A tyrosine near the start of a helix stands out on our target, an HTH merR-type domain-containing protein from Bacillota. It lies beside a serine and a threonine, with a second tyrosine and several basic residues nearby.

Target sequence: MYTIKEVSERTGLSIYTLRYYDKEGLLPLVKRTPSGIRKFSDNDIAWLGLICCLKNSGMSIENIKEFMNLCLKGEETAEIRKDMLLLHKQHILQQMNELEKSLDTVNYKINHYKEIGIFHIDGDKLDAV

Starting design, an 83-residue minibinder: QSVRELMEGLSREDRRAFGELFRRFKRGLEDEEADDEFDVAVDAEVEAVLAESPAAAAYYRAVMDAPSEDAINRHFDDFLADQ

The predicted pose of the binder on its target:
Amino acid sequence: MYTIKEVSERTGLSIYTLRYYDKEGLLPLVKRTPSGIRKFSDNDIAWLGLICCLKNSGMSIENIKEFMNLCLKGEETAEIRKDMLLLHKQHILQQMNELEKSLDTVNYKINHYKEIGIFHIDGDKLDAV
Amino acid sequence: QSVRELMEGLSREDRRAFGELFRRFKRGLEDEEADDEFDVAVDAEVEAVLAESPAAAAYYRAVMDAPSEDAINRHFDDFLADQ
């Protein structure tokens, strides 16, 4: 079992974020001592890894909570959960495409830095020295 | 509603409570010796603040739902600077 500080160190999440996730119901299996101290298992750390993956790739806390609640219901929700992940996958692929376009723009500017601070619009060039 | 708009809609009492809470959050990050006992105390403090008004709860959720730890910390700093 791990303390909240040990989990914070392992995950890089702040203690206030871990507390918030627990209070929002994202960590339904976290236990408390009689004095109220949180105790995390290895399984809780694995769940935090999934939560971070989903959140960092753009899933809302509300949708992550719904997904986690469906997980707790077991096999009967497997199809719904798969559909949620398929939809989220499409969102991730769109983000990757947008980042690739942004990288192309940055690379173009790096390669043309000395031409002046004027943006080159496709097909329209300003006369630069 | 934006986080800024939710913050501006807080009562003076809510603003005072969040000011104390966010200062505790930042001090708690600096105090390595009090993590578990600090966490228990902060749980009660957060619950008390949020139980008093829906506006407080909405603001707190908007801050804590920010996309990164840096964004959350910027919201803390913005709030404290505005006090």
């Amino acid at each position: 079992m791990y303390t909240i500080k040990e989990v914070s160190e392992r995950t890089g999440l702040s203690i206030y974020t871990l507390r918030y996730y627990d209070k929002e119901g994202l960590l339904p299996l976290v236990k408390r001592t009689p004095s109220g101290i949180r105790k995390f298992s290895d399984n809780d750390i694995a769940w935090l890894g999934l939560i971070c993956c989903l959140k960092n790739s753009g899933m809302s806390i509300e949708n992550i909570k719904e997904f986690m609640n469906l997980c707790l219901k077991g096999e009967e929700t497997a199809e719904i959960r798969k559909d949620m992940l398929l939809l989220h996958k499409q969102h991730i692929l769109q983000q990757m495409n947008e980042l690739e376009k942004s990288l192309d723009t940055v690379n173009y500017k790096i390669n043309h830095y000395k031409e002046i601070g004027i943006f080159h619009i496709d097909g329209d060039k300003l006369d630069a020295v | 509603q934006s986080v800024r708009e939710l913050m501006e809609g807080l009562s003076r009492e809510d603003r005072r409570a969040f000011g104390e809470l966010f200062r505790r959050f930042k001090r708690g990050l600096e105090d390595e010796e009090a993590d578990d006992e600090f966490d228990v105390a902060v749980d009660a403090e957060v619950e008390a603040v949020l139980a008093e008004s829906p506006a407080a709860a909405a603001y707190y959720r908007a801050v804590m739902d920010a996309p990164s730890e840096d964004a959350i910390n910027r919201h803390f700093d913005d709030f404290l600077a505005d006090q």

That tyrosine is the target's Y16. Every structure and outcome here is computed, and none comes from a binding measurement. Each round alters the parent sequence, meaning the best design so far, and is compared with it.

## Round 1

Would you expect E to A at position 69 to push the binder's predicted affinity up or down?

Prediction: Down, sharply. In helix 5, the binder's E69 hydrogen-bonds to the target's S14 and T17, including the S14 backbone. Alanine's methyl group cannot accept such bonds, which may be why no reliable pose emerges. The parent sequence stays.

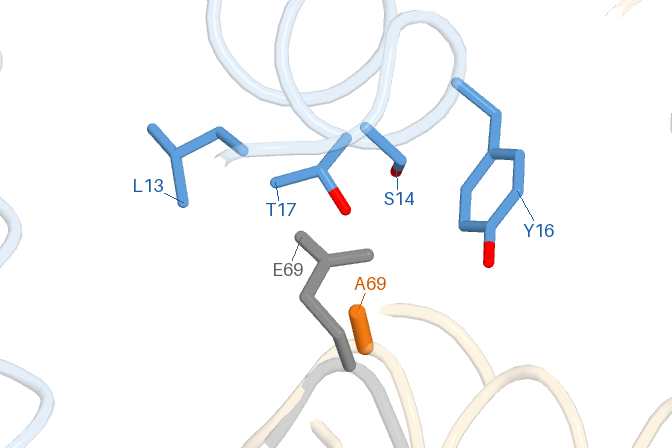
E to A at position 69, laid onto the earlier pose near target S14 and T17, with the old side chain gray, the new one orange and target residues blue. Only one of the repeated predictions is pictured each time, with dashes for its possible hydrogen bonds; the text counts only contacts that most of the models share.

## Round 2

Does the variant with D to N at position 65 outperform the parent sequence in predicted binding?

Prediction: No, they perform about alike. In helix 4, either side chain hydrogen-bonds to the target's Y20 and rests against Y20 and I61. The negative charge seems dispensable here, but the change is not kept.

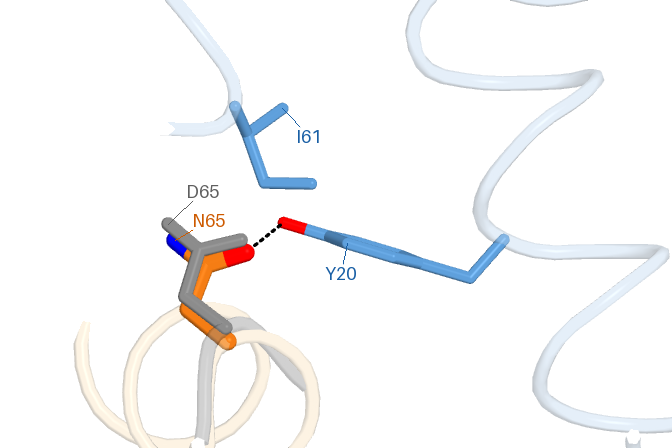
D to N at position 65, beside target Y20 and I61.

## Round 3

Do D to L at position 43 and M to R at position 64 weaken predicted binding?

Prediction: Yes, greatly. The binder's D43, in helix 3, forms salt bridges with the target's R32 and R38, while its M64, in helix 4, lies against target Y16 and Y20. Leucine removes a complementary charge, and arginine brings a charge to an aromatic patch. Either could account for the lack of a credible pose, and neither is kept.

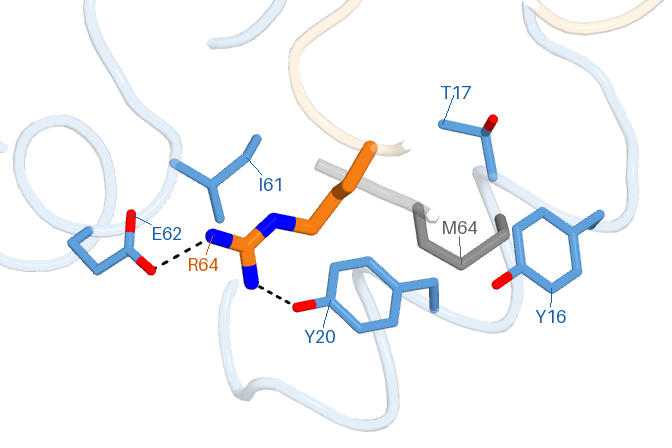
M to R at position 64, near target Y16 and Y20.

## Round 4

Which way does predicted affinity move with D to I at position 43 and M to F at position 64?

Prediction: Far down. Isoleucine cannot pair with the target's arginines either. Phenylalanine keeps the binder's position 64 hydrophobic, but its rigid ring may fit the target's tyrosines less easily than flexible methionine. With no dependable pose and no separate tests, the blame cannot be divided. We discard both.

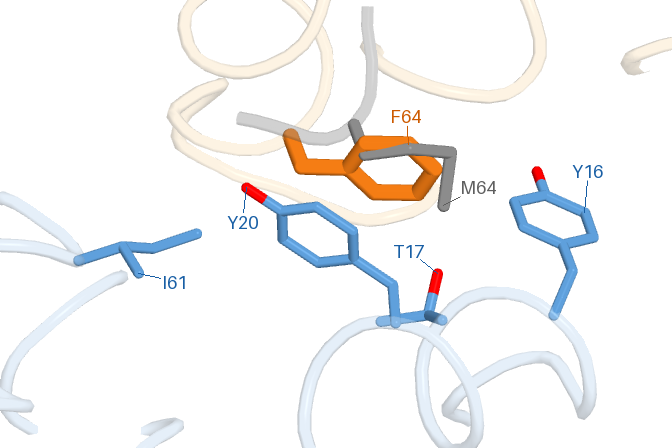
M to F at position 64, near target Y16 and Y20.

## Round 5

Is the variant with E to R at position 69 expected to bind better than the parent sequence?

Prediction: No, it underperforms badly. Glutamate accepts hydrogen bonds around the target's S14 and T17, whereas arginine is a longer, positively charged donor. No convincing pose is found, suggesting that polarity alone is not enough. The binder keeps E69.

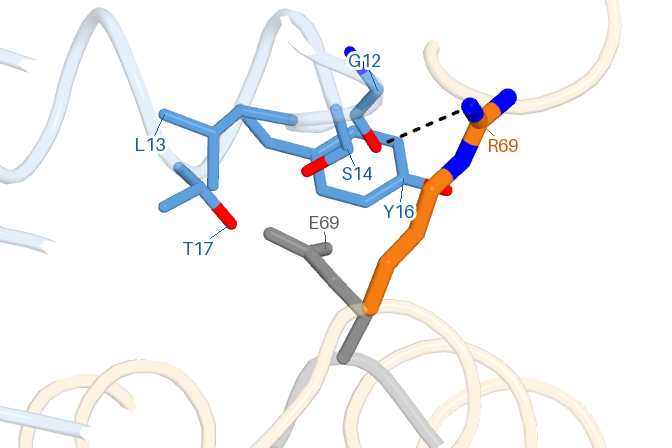
R in place of E at position 69, near target S14 and T17.

## Round 6

Is modelled binding weakened by V to T at position 42 with D to S at position 65?

Prediction: No, it looks essentially unaffected. In helix 3, threonine leans on the target's R19 as the similarly shaped valine does. Serine preserves the hydrogen bond to target Y20 but gives up the packing on Y20 and I61, while the binder's V46 gains contact with target K23. Small polar residues appear tolerated, though the parent sequence stands.

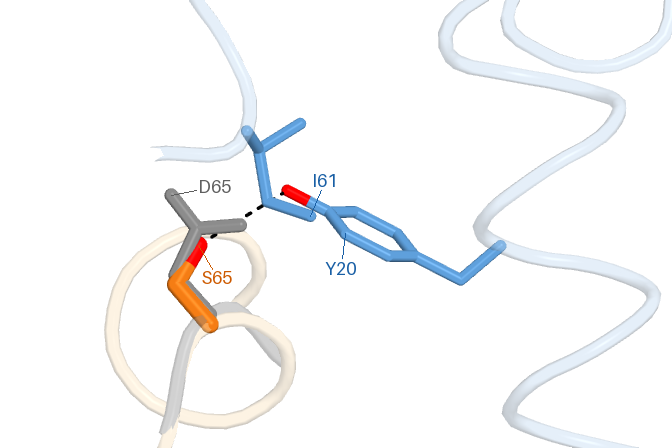
D to S at position 65, with target Y20 and I61.

## Round 7

What is your view: does E to Y at position 69 raise or lower predicted affinity?

Prediction: It lowers it steeply. Tyrosine can hydrogen-bond, but a neutral hydroxyl on a bulky ring is probably a poor substitute for the carboxylate facing the target's S14 and T17. The variant has no trustworthy pose and is set aside.

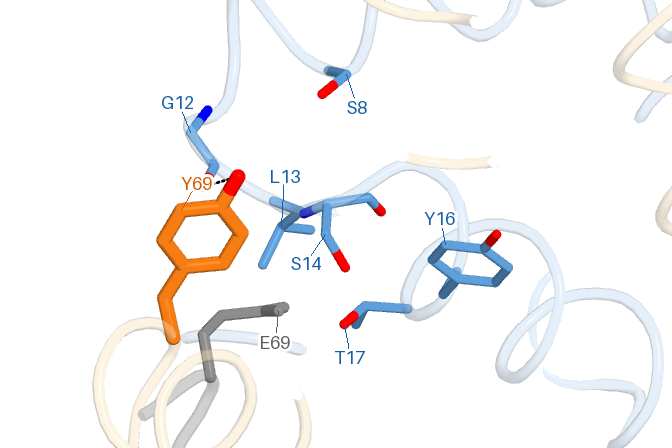
E to Y at position 69, near target S14, Y16 and T17.

## Round 8

Does M to I at position 64 give a variant that beats the parent sequence in computed binding?

Prediction: No, it underperforms. Isoleucine still touches the target's Y16 and Y20, but the neighbours shift: binder Y60 leaves Y20, binder D65 loses its hydrogen bond to that residue, and binder R61 settles against it. The branched side chain may disturb the fit around this ring. We retain methionine.

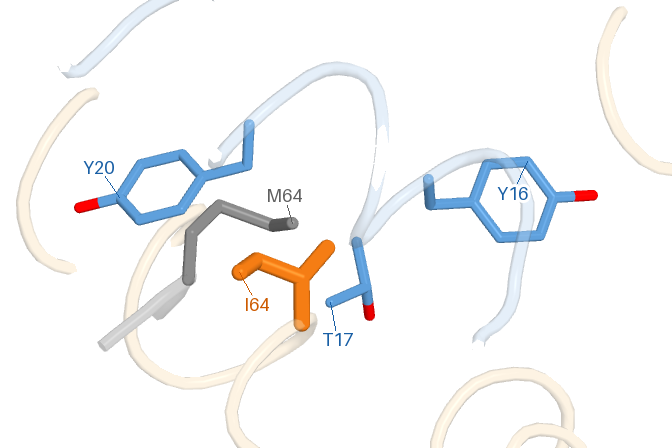
M to I at position 64, beside target Y16 and Y20.

## Round 9

Does L to E at position 29 weaken predicted binding?

Prediction: No, it strengthens it. In helix 2, the binder's leucine contacts only the target's Y16. Glutamate keeps that contact, extends it to S14 and I15, and hydrogen-bonds to the I15 backbone. The start of a helix exposes backbone NH groups, so a carboxylate plausibly suits this spot. This variant becomes the parent sequence.

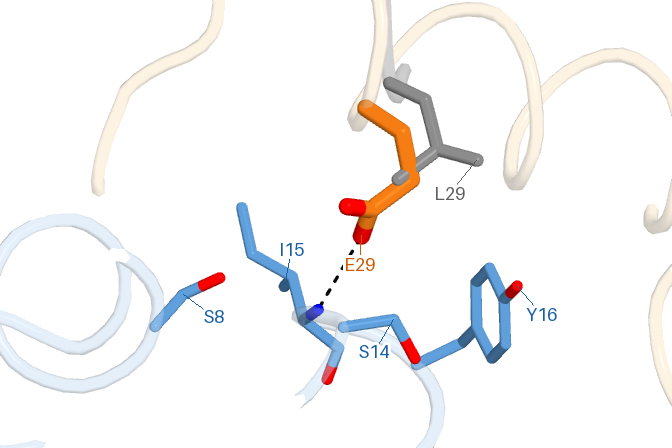
L to E at position 29, beside target S14, I15 and Y16.

## Round 10

Where would you place predicted affinity after M to Q at position 64 and A to E at position 66, higher or lower?

Prediction: Much lower. Glutamine keeps contact with the target's Y20 and gains a backbone hydrogen bond to K55, but leaves Y16. In the adjoining binder loop, glutamate merely retains alanine's backbone bond to target K55. The binder's D65 also loses its bond to Y20. Poorer hydrophobic cover of the tyrosines is a possible cause, though the changes are not separated. Both are dropped.

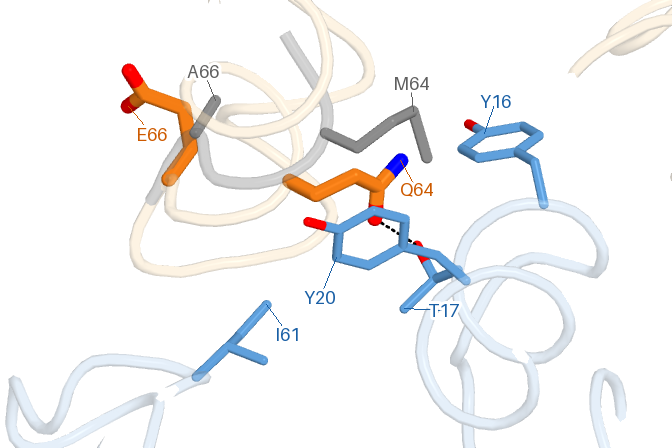
M to Q at position 64 and A to E at position 66, with target Y16, Y20 and I61.

## Round 11

With D to W at position 43 and P to W at position 67, does the variant outperform the parent sequence in modelled binding?

Prediction: No, it falls far behind. In this parent sequence, D43 forms salt bridges with the target's K23, R32 and R38. Tryptophan trades them for packing on R19, Y20 and K23, and the binder shifts, its E29 leaving target Y16. Binder loop position 67 only grazes target K55, before and after. Lost charge pairing is a likely contributor, and neither change survives.

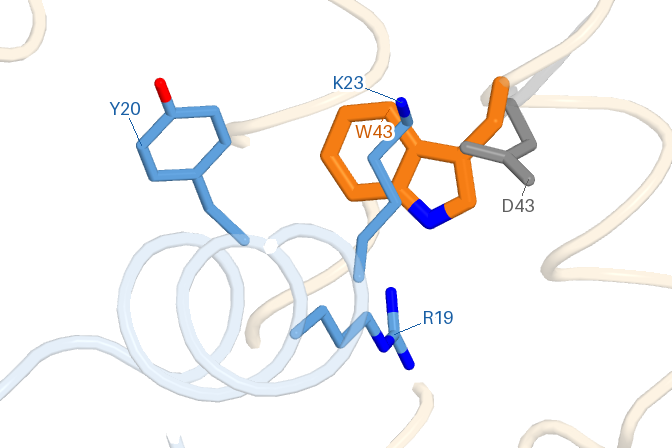
D to W at position 43, near target R19, Y20 and K23, with the old binder laid onto the new pose.

## Round 12

Do E to W at position 29 and E to H at position 69 reduce predicted affinity?

Prediction: Yes, by a wide margin. Tryptophan gives up the hydrogen bond to the target's I15 backbone and lies against K5 and I15. Histidine abandons target S14, Y16 and T17 for L13, Y21, C52, K55 and N56. These new contacts apparently cannot replace what the glutamates do together at the start of the target's helix, so both glutamates remain.

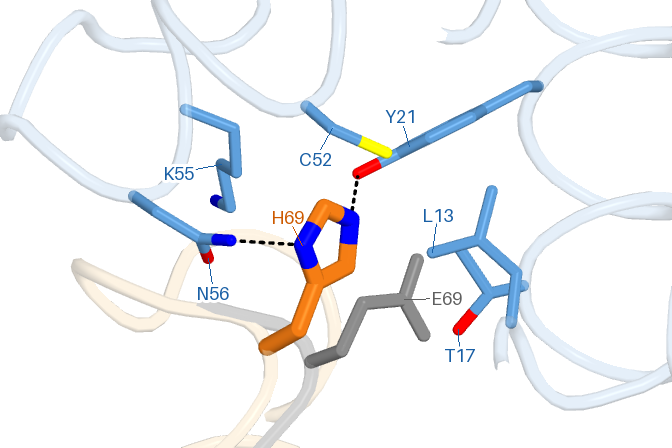
E to H at position 69, near target Y21, K55 and N56, with the old binder laid onto the new pose.

## Round 13

Would you say D to Y at position 39 sends computed affinity up or down?

Prediction: Down, a long way. In helix 3, the binder's D39 touches the target's I4 and forms salt bridges with R19 and R38. Tyrosine removes the charge and adds bulk, either of which could explain why no reliable pose appears. Aspartate stays.

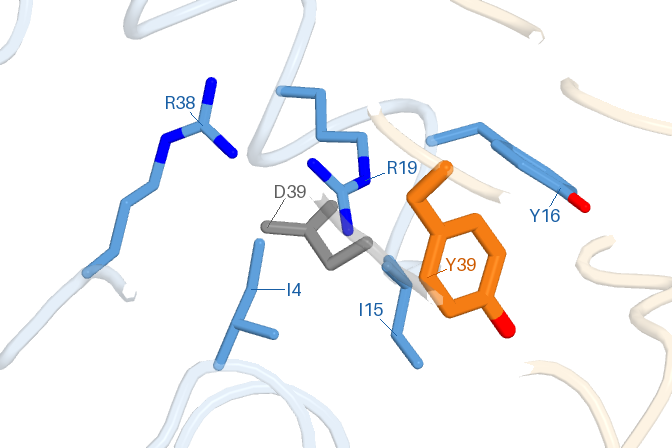
D to Y at position 39, near target I4, R19 and R38.

## Round 14

Is the variant with E to L at position 29 and I to E at position 72 predicted to outbind the parent sequence?

Prediction: No, it does far worse, with no credible pose. Leucine cannot make glutamate's bond to the target's I15 backbone, but the starting design docks with that same leucine. This points to binder position 72, in helix 5, where a charge replaces the hydrophobic side chain resting on target Y16. We keep neither change.

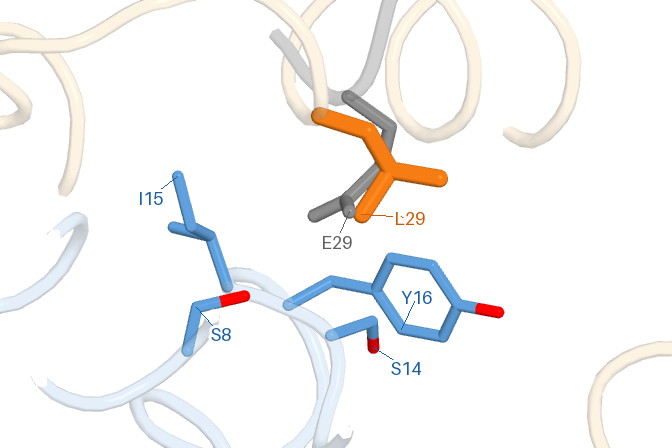
E to L at position 29, near target S14, I15 and Y16.

## Round 15

Does F to Y at position 76 weaken modelled binding?

Prediction: Yes, severely. The ring, in helix 5, still meets the target's Y16, but binder I72 loses its contact there and binder E29 lets go of target I15. The added hydroxyl may unsettle a close-fitting cluster, although the contacts do not show how. Phenylalanine is retained.

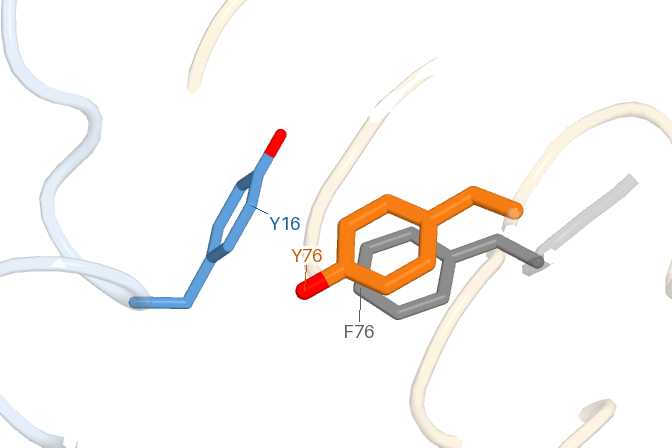
F to Y at position 76, beside target Y16.

## Round 16

In which direction do you think E to N at position 69 moves predicted affinity?

Prediction: Down. Shorter, neutral asparagine bonds to the target's G12 backbone in place of S14, Y16 and T17. The loss is milder than with alanine, arginine or tyrosine, yet this position seems to need glutamate's reach and carboxylate. The parent sequence holds.

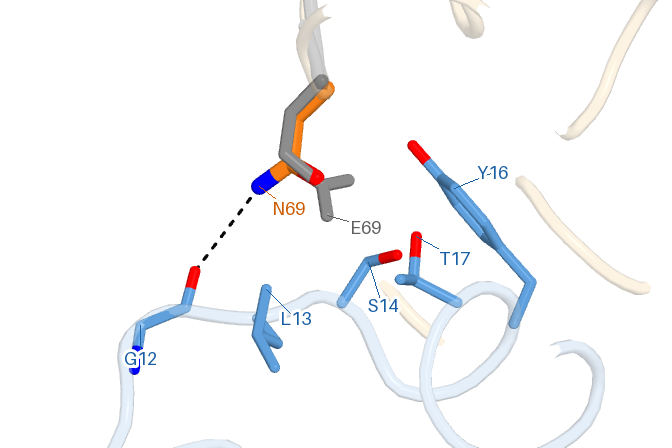
E to N at position 69, near target G12, S14 and T17.

## Round 17

Does the variant with F to Y at position 25 and E to D at position 29 surpass the parent sequence in predicted binding?

Prediction: No, it underperforms. In helix 2, tyrosine rests on the target's Y16 as phenylalanine does. Aspartate only brushes target I15 and loses the backbone bond, while binder D43 loses its salt bridge to target K23. Aspartate may be too short, but the added hydroxyl could also contribute. Neither is carried forward.

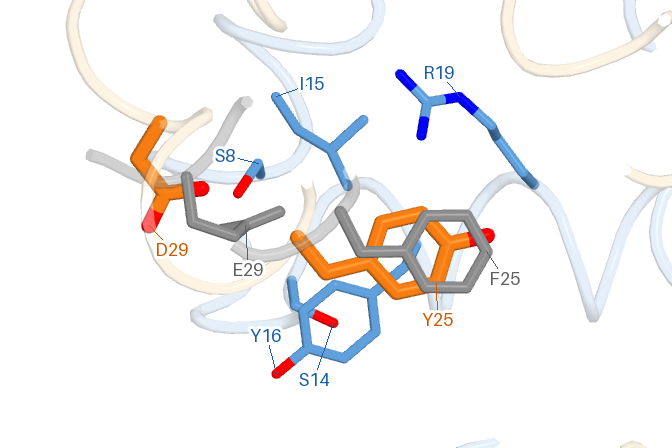
E to D at position 29 and F to Y at position 25, near target S14, I15 and Y16.

## Round 18

Do E to D at position 47 and N to E at position 73 weaken computed binding?

Prediction: No, they strengthen it. In helix 3, aspartate preserves the salt bridge to the target's K23, and binder D43 adds a backbone hydrogen bond to that lysine. In helix 5, glutamate keeps asparagine's hydrogen bond to target Y16 and, being longer, also lies against it. Either change may help, so the credit goes to the pair, and both enter the parent sequence.

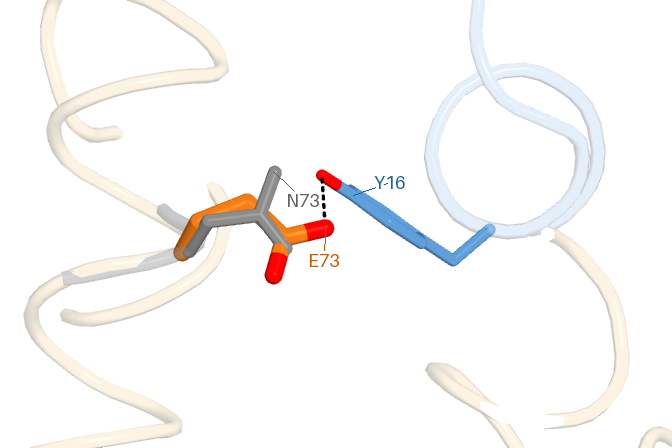
N to E at position 73, beside target Y16.

## Round 19

What do you expect from V to G at position 42 and R to I at position 61, a rise or a fall in predicted affinity?

Prediction: A large fall. Glycine all but loses valine's contact with the target's R19, and it tends to destabilize helices. In helix 4, isoleucine forfeits arginine's salt bridge to target E24 and scarcely reaches Y20. Binder E29 also loses a bond to the target's Y16 backbone. Either change could be responsible, and both are rejected.

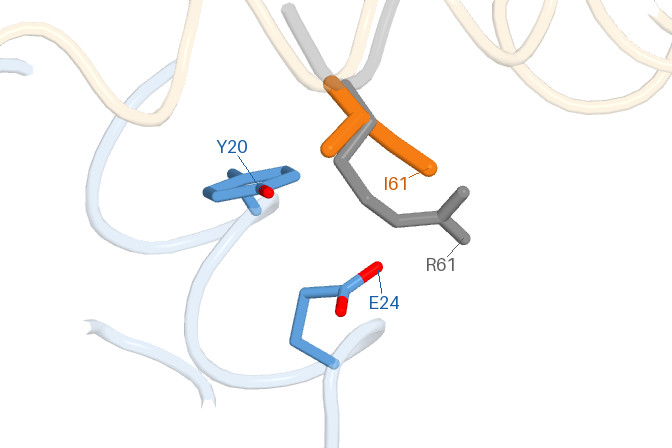
R to I at position 61, near target Y20 and E24.

## What the target wants

The best design comes from round 18. It carries L to E at position 29, E to D at position 47 and N to E at position 73, and is predicted to bind far better than the start, with a confidently modelled interface.

Final sequence: QSVRELMEGLSREDRRAFGELFRRFKRGEEDEEADDEFDVAVDAEVDAVLAESPAAAAYYRAVMDAPSEDAIERHFDDFLADQ

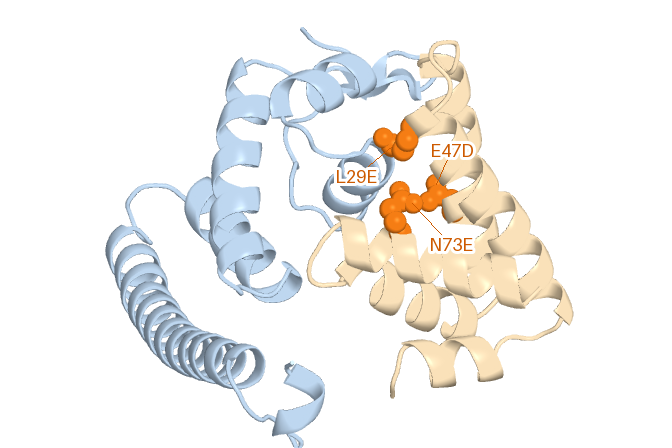
The final complex, with the target pale blue, the binder pale orange and side chains that differ from the start as orange spheres.

The predictions favor surrounding the target's Y16 with hydrophobic side chains, the binder's F25, M64, I72 and F76, with E73 adding a hydrogen bond. They favor glutamates at binder positions 29 and 69, long enough to reach the backbone and hydroxyl groups from target S14 to T17. Binder D39, D43 and D47 answer the target's basic R19, K23, R32 and R38, while binder R61 pairs with target E24, though of these only D39 is tested alone.

There appears to be latitude for small polar residues at binder position 65 and for threonine at 42. The predictions argue against replacing the acids at 39, 43 or 69, shortening the one at 29, or crowding the target's tyrosines with a charge at 72, a hydroxyl at 76 or a branched side chain at 64.